# Recognition of a bacterial STAS domain by a designed nanobody

The target was a STAS domain-containing protein from Bacteroidota, and the sequence used may represent a single domain of it. The binder was a nanobody of 119 residues, numbered sequentially rather than by an antibody scheme. All structures and binding effects described here were inferred by computation, not observed.

Target sequence: MALTITRQENTFKVEGQLNTATVSNFKTHLVLMLNCLSQITIDIDKVSKIDTSGLDAIKTLYNNAKAWNKHFAIVGEGCKDIYEELRLTSV

Starting nanobody: QVQLAETGGGLVQPGGARTLSCAASESVDEILDAGWYRQAPGKPRELVAEITSDGNTNYGDSLKGRFTISRDNAANTVNLQMNNLAPEDTALYYCNALLRKRRGIFLYWGQGTQVTVSS

Co-folded model of the target and the binder:
Amino acid sequence: MALTITRQENTFKVEGQLNTATVSNFKTHLVLMLNCLSQITIDIDKVSKIDTSGLDAIKTLYNNAKAWNKHFAIVGEGCKDIYEELRLTSV
Amino acid sequence: QVQLAETGGGLVQPGGARTLSCAASESVDEILDAGWYRQAPGKPRELVAEITSDGNTNYGDSLKGRFTISRDNAANTVNLQMNNLAPEDTALYYCNALLRKRRGIFLYWGQGTQVTVSS
Repeated sequence: MALTITRQENTFKVEGQLNTATVSNFKTHLVLMLNCLSQITIDIDKVSKIDTSGLDAIKTLYNNAKAWNKHFAIVGEGCKDIYEELRLTSV
Repeated sequence: QVQLAETGGGLVQPGGARTLSCAASESVDEILDAGWYRQAPGKPRELVAEITSDGNTNYGDSLKGRFTISRDNAANTVNLQMNNLAPEDTALYYCNALLRKRRGIFLYWGQGTQVTVSS
């Protein structure tokens, strides 16, 4: 198991690696949740590695949240690196 | 809990001007990218203006000559100056911001402030 997502209310705790092998499941699940909820929080404290495909998936969620008028947050270690990726390409 | 507060809405005559202001309700490490959006009854929410943390700006179509977004670092606010207002500018105006705190990145929407342009 390379990636596990555990839900507590609107918080989704992600554990493992976000890479080309795991990102499809991550994106599909969280895009569905974002569509259904007014907000989501992604907790990446237990994510050991995020590659470019993982960052692109998070960027997709951020862009969808903005387009769908939803609140969105990423918490935990490494969120600064994710901000720099989101900031450079705000599309 | 961080919230965005919009101020400056209200009733304004055609041809008039109005400045909207957006501030975080509590201290954050940084207000990063921010913008103003509007929604008129029966229409989707549309971009009015946005400003990056580096000061780069982007405007909705046909608005950049009349509307100006700016960042006030002393007040820690993001402001929208609206000039030459017309009835079609009547809408609920929303602030949206990407906020950084020590342990997270947050995309928040404000509750909106009404601008009504009426004779």

The site on the target comprised a strand running from H71 to V75, adjoining loops, and helical surfaces bearing Y62, K66, Y83 and R87. In the starting model, the nanobody's CDR3 lay along that strand, with backbone hydrogen bonds from binder R103, I105 and L107 to target G76, I74 and F72, respectively. In CDR2, binder E50 and D54 formed salt bridges with target K66 and R87. Each round altered the template, meaning the best design up to that point, and was judged against it.

1. With T52D in CDR2, predicted affinity seemed about the same as the template's. Neither threonine nor aspartate held a steady contact with the target, so the new charge had no evident partner. The template was retained.

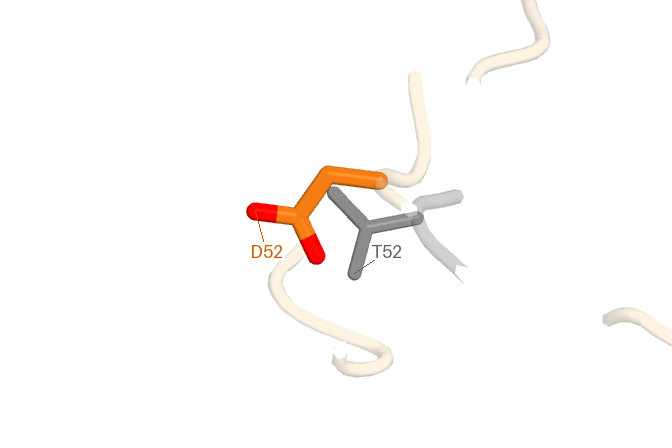
Binder T52D, with no target residue near enough to draw; close-ups show the old side chain in gray, the new in orange and target residues in blue. Here and below, any dashes link polar atoms that lie close in one sampled model; the text follows the consensus of the predictions, so the two can differ.

2. L98Y in CDR3 was computed to be unfavorable for binding. Leucine had rested against target Y83, whereas tyrosine lay against target Y62, and framework R45 of the binder lost touch with target N69. The larger ring may have shifted the fit. Leucine stayed.

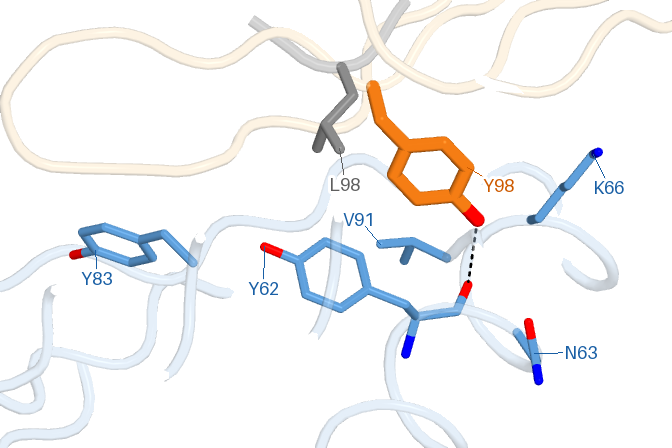
Binder L98Y with target Y62, K66 and Y83.

3. L98F, at the same position, amounted to a large predicted loss for binding. Phenylalanine kept the contact with target Y83 and added Y62. Binder D33 gained contacts with target Y83 and R87, while binder L107 lost target A65. These changes did not explain the size of the loss, but both aromatic variants suggested a space better suited to leucine, which was kept.

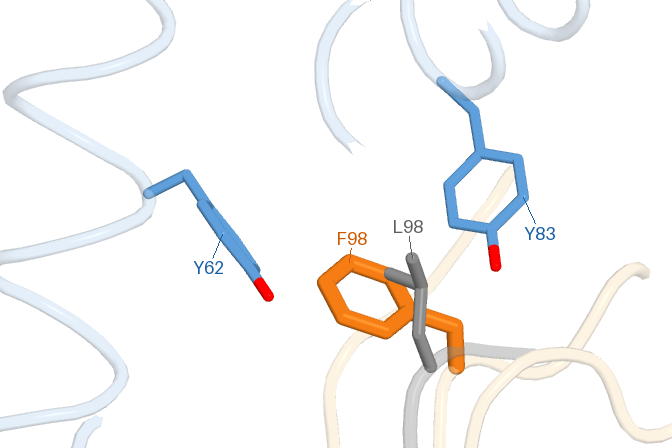
Binder L98F with target Y62 and Y83.

4. Here R100Y in CDR3 raised predicted binding. Arginine had made no steady contact, while tyrosine settled against target K80 and Y83. An aromatic ring can cover both a lysine's aliphatic stem and a neighboring ring, which probably accounted for the gain. This variant became the template.

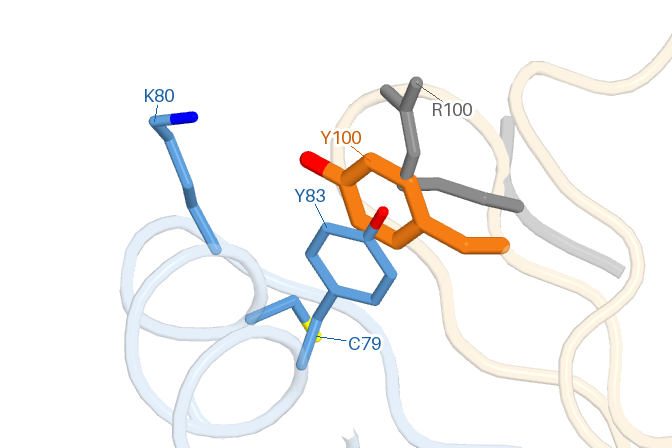
Binder R100Y with target C79, K80 and Y83.

5. In silico, I105N in CDR3 lowered affinity for the target. Isoleucine had nestled among target C79, I82 and Y83. Asparagine preserved the backbone bond to target I74 and the Y83 contact, and added hydrogen bonds involving target Y62 and C79, but it lost I82. Binder L107 also lost its packing against target F72. The polar bonds apparently did not repay the loss of nonpolar burial, and isoleucine remained.

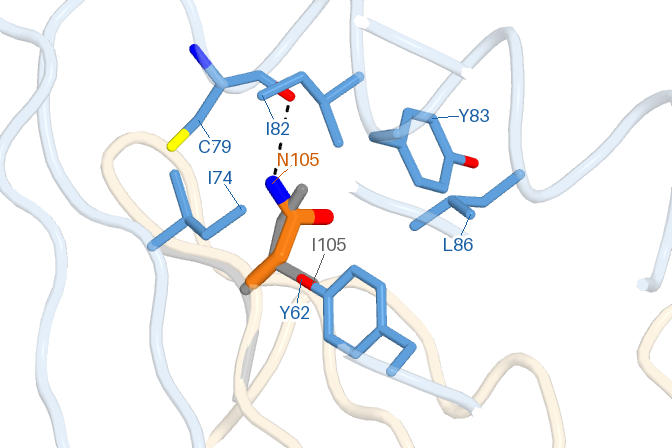
Binder I105N with target Y62, I74, C79, I82 and Y83.

6. The L107F variant, altered in CDR3, appeared to have higher predicted affinity than the template. Like leucine, phenylalanine touched target Y62, A65, K66 and F72 and bonded to the F72 backbone, so it may simply have filled the same hollow more completely. Elsewhere, binder L32 gained target L86 and binder W109 gained packing with target H71, while binder F106 lost target V75. The substitution was carried forward.

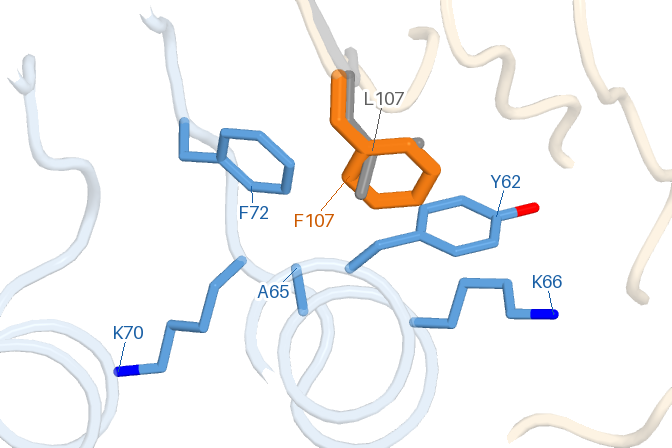
Binder L107F with target Y62, A65, K66 and F72.

7. L32I in CDR1 had essentially no computed effect on binding. The isomer kept leucine's contacts with target Y83 and L86 but not R87, suggesting that this patch tolerated either aliphatic shape. The template was unchanged.

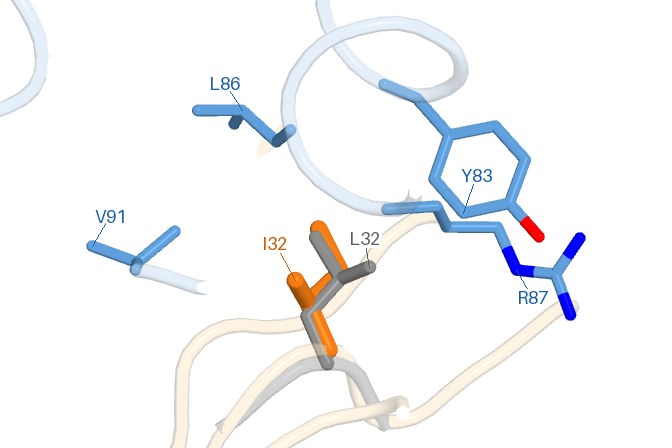
Binder L32I with target Y83, L86 and R87.

8. N96E, Y100M, R103W and I105M, all in CDR3, together represented a large predicted loss. Glutamate turned a marginal contact with target K66 into a salt bridge. However, M100 kept target Y83 without K80, W103 gave up salt bridges to target D45 and E77, and M105 exchanged target C79, I82 and Y83 for L86. Binder E30 and L32 also parted from target Y83. Weakened packing around that tyrosine was a plausible cause, though no single substitution could be blamed. None was kept.

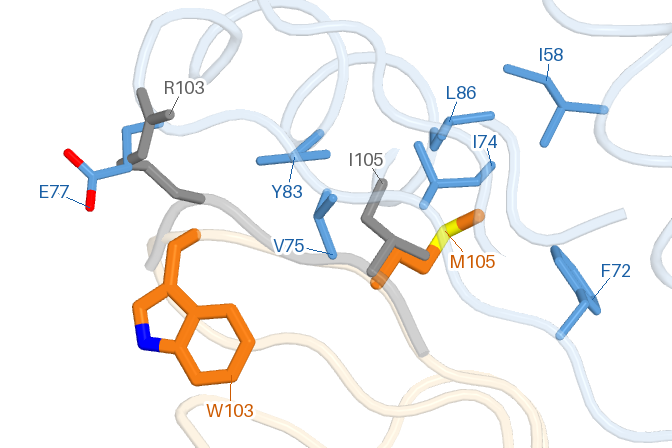
Binder I105M and R103W with target I74, E77, Y83 and L86.

9. Here Y100N reduced predicted binding. Tyrosine had covered target K80 and Y83, but the short, polar asparagine made no steady contact, probably leaving that surface exposed. Binder L32 also lost target L86, and binder R103 lost its salt bridge to target D45. Tyrosine was retained.

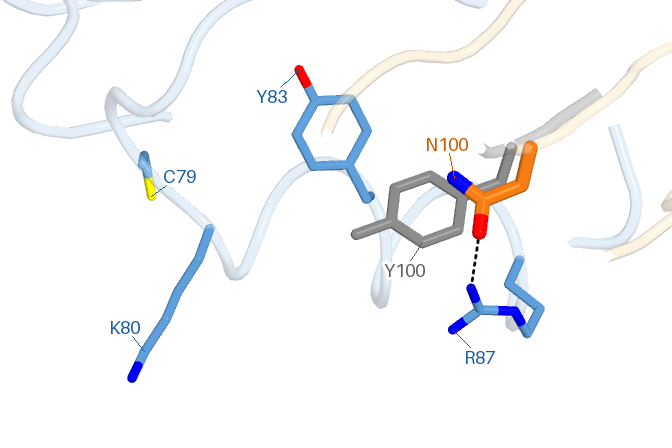
Binder Y100N with target C79, K80, Y83 and R87.

10. In silico, F106Y in CDR3 left affinity about where it was. Either ring lay against target A73 on the strand, and the added hydroxyl found no partner, which may explain the indifference. Phenylalanine stayed.

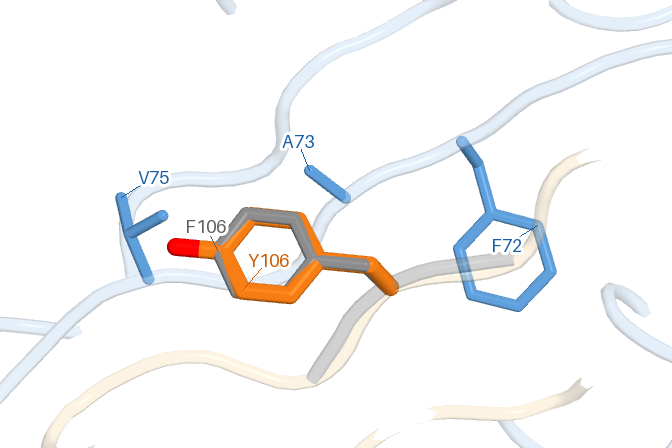
Binder F106Y with target F72, A73 and V75.

11. The R103S variant seemed to match the template in predicted affinity. Serine gave up the salt bridges to target D45 and E77 but kept the backbone bond to target G76. Salt bridges at a protein surface often yield little net energy because their charges are already well solvated, and that may have applied here. The template kept arginine.

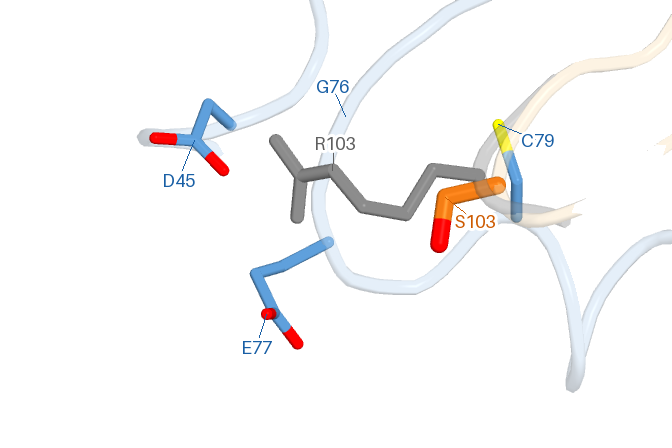
Binder R103S with target D45, G76 and E77.

12. D54Q in CDR2 was computed to be neutral. In this template, aspartate only grazed target S90. Glutamine reached the backbone of target R87 with a hydrogen bond, while binder L32 lost target L86. The changes may have offset each other, and the substitution was not adopted.

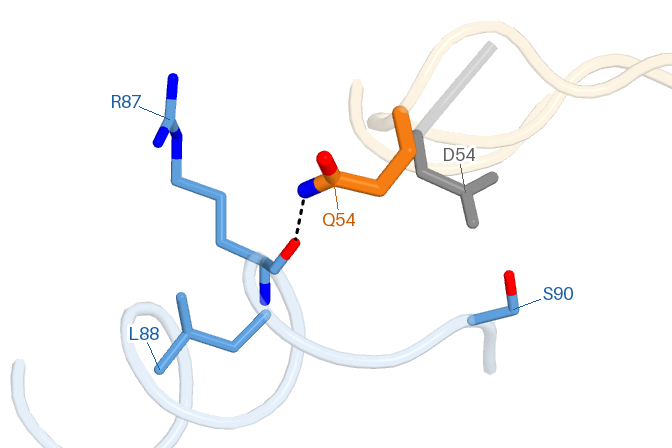
Binder D54Q with target R87, L88 and S90.

13. L32F, S53N, N96I and G104S, spread across the three CDRs, jointly counted as a predicted loss. F32 kept leucine's contacts with target Y83, L86 and R87, and I96 came into closer contact with target K66. N53 remained at the fringe near target R87, as did S104 near target V75. The contacts offered no clear explanation, and the set was discarded.

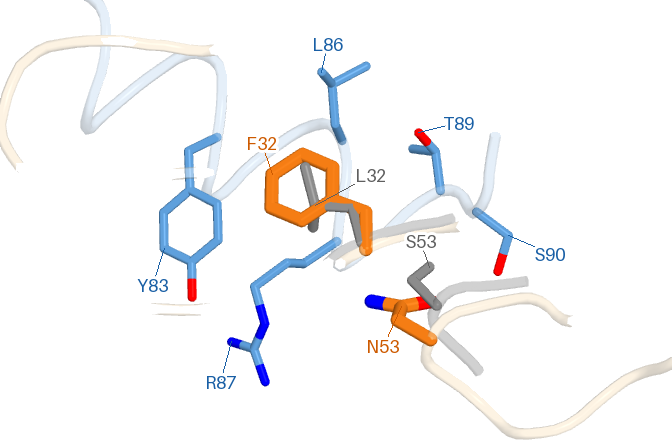
Binder L32F and S53N with target Y83, L86, R87 and S90.

14. Here Y100R, a return to the starting residue, weakened predicted binding. Arginine abandoned target K80 and Y83 and brought its positive charge near target R87. Binder E30 and L32 lost target Y83 as well, despite some gains along CDR3. Repulsion may have contributed, but neutral asparagine had also fared worse, pointing to the missing ring as the shared cause. Tyrosine remained.

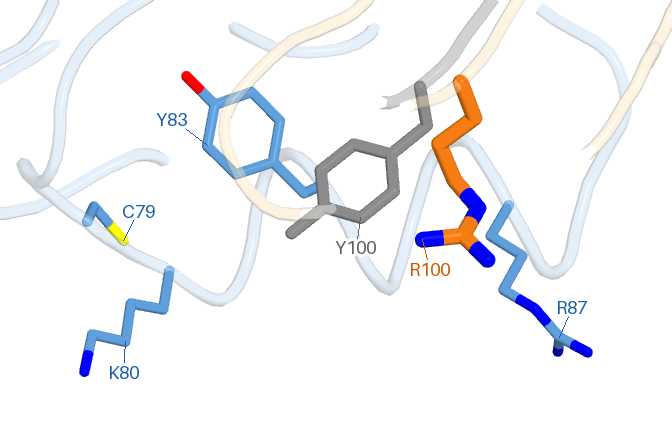
Binder Y100R with target K80, Y83 and R87.

15. In silico, Y108N in CDR3 did not appreciably alter affinity. Ring contact with target H71 gave way to a hydrogen bond with the same residue, and binder W109 gained a bond to the backbone of target K70. Histidine can accept either kind of partner, so the exchange was plausibly even. The template stood.

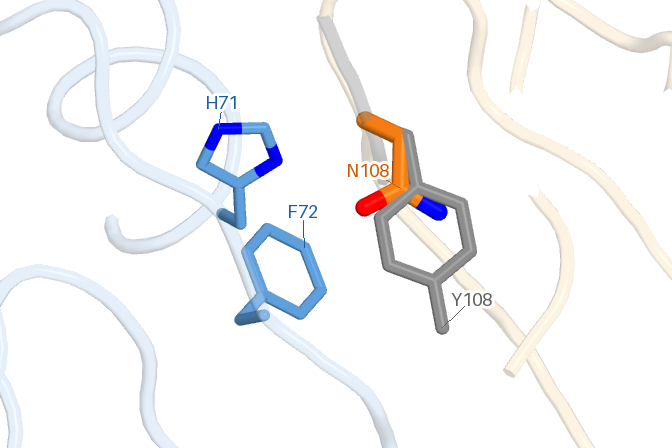
Binder Y108N with target H71 and F72.

16. Predicted affinity for the N56D variant appeared unchanged. This CDR2 position made no steady target contact as either amide or acid, and presumably lay outside the working interface. Asparagine was kept.

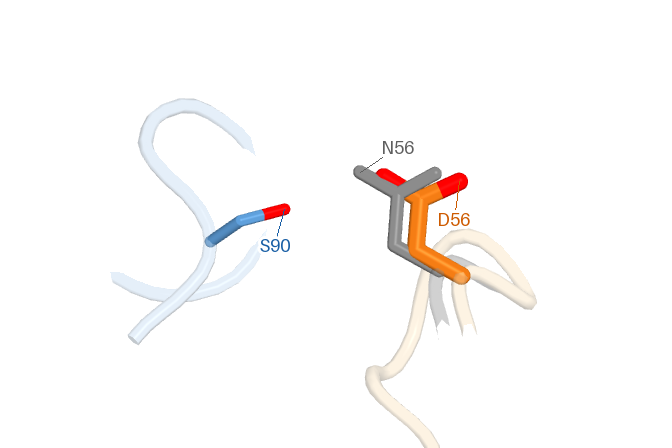
Binder N56D with target S90.

17. Y100Q was computed to be unfavorable. Glutamine merely brushed target Y83 and R87 where tyrosine had lain against K80 and Y83, and binder E30 lost its contacts with target Y83 and R87. Though longer than asparagine, this amide seemed equally unable to replace a broad, flat ring. Tyrosine again stayed.

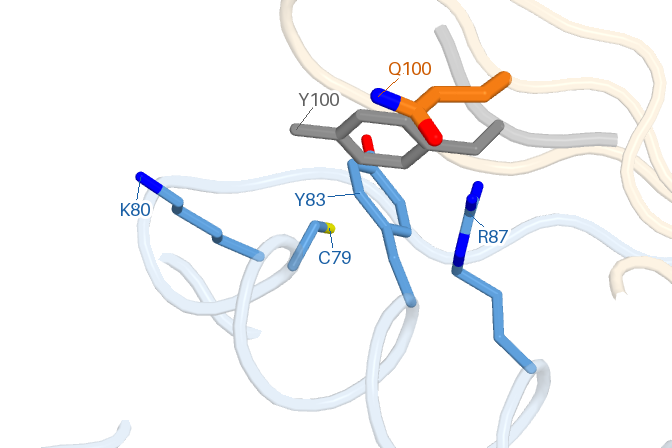
Binder Y100Q with target K80, Y83 and R87.

18. D33I in CDR1, S53A in CDR2, and G104F and F107Y in CDR3 together made a predicted gain. I33 lost aspartate's hydrogen bond to target Y62 but still lay against Y62 and V91. A53 and F104 turned glancing approaches into packing with target R87 and V75, respectively, while Y107 kept phenylalanine's contacts. Binder D54 regained its salt bridge to target R87, binder Y100 reached target C79, and binder R103 drew closer to target E77. Added nonpolar contact may have helped, but no substitution could be credited alone. All four were adopted.

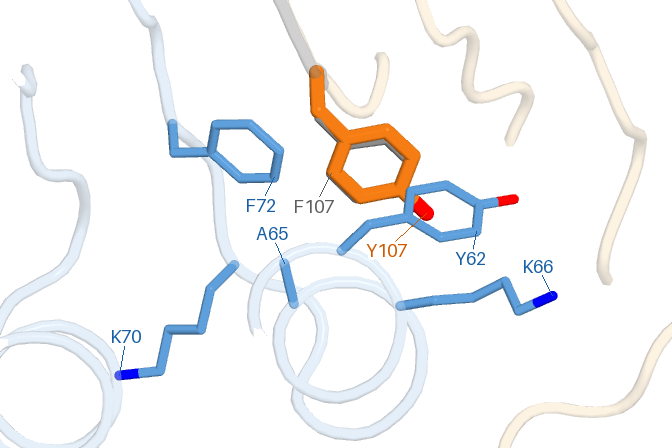
Binder F107Y with target Y62, A65, K66 and F72.

The design from round 18 was the best overall. It differed from the start by D33I, S53A, R100Y, G104F and L107Y, was predicted to bind far better, and had a confidently modelled interface.

Final nanobody: QVQLAETGGGLVQPGGARTLSCAASESVDEILIAGWYRQAPGKPRELVAEITADGNTNYGDSLKGRFTISRDNAANTVNLQMNNLAPEDTALYYCNALLYKRRFIFYYWGQGTQVTVSS

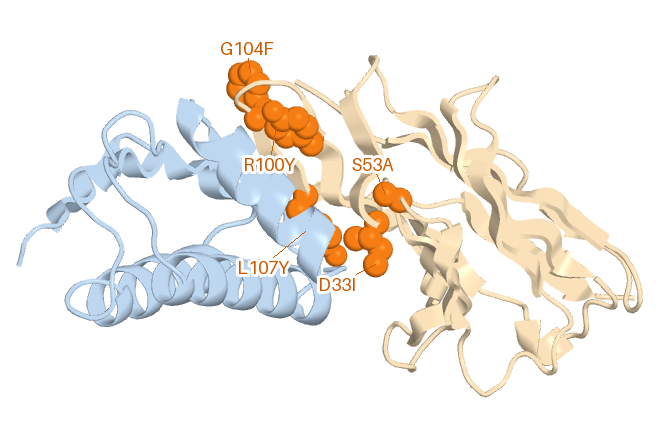
The final complex, with the target in pale blue, the binder in pale orange and side chains that differ from the start as orange spheres.

The predictions favored a CDR3 paired through its backbone with target F72, I74 and G76 and anchored by side chains with ample nonpolar surface. Binder position 100 called for a tyrosine against target K80 and Y83, position 105 for an isoleucine among target C79, I82 and Y83, and position 107 for an aromatic ring beside target Y62, A65, K66 and F72. An aliphatic residue at binder position 32 suited target Y83 and L86. Binder I33, A53 and F104 were supported only as part of a group, while positions 52, 54, 56, 103, 106 and 108 tolerated the single substitutions tried. The models argued against aromatic bulk at binder position 98, amides or arginine at 100, and asparagine at 105. Overall, they rewarded well-fitted packing more consistently than added hydrogen bonds or salt bridges.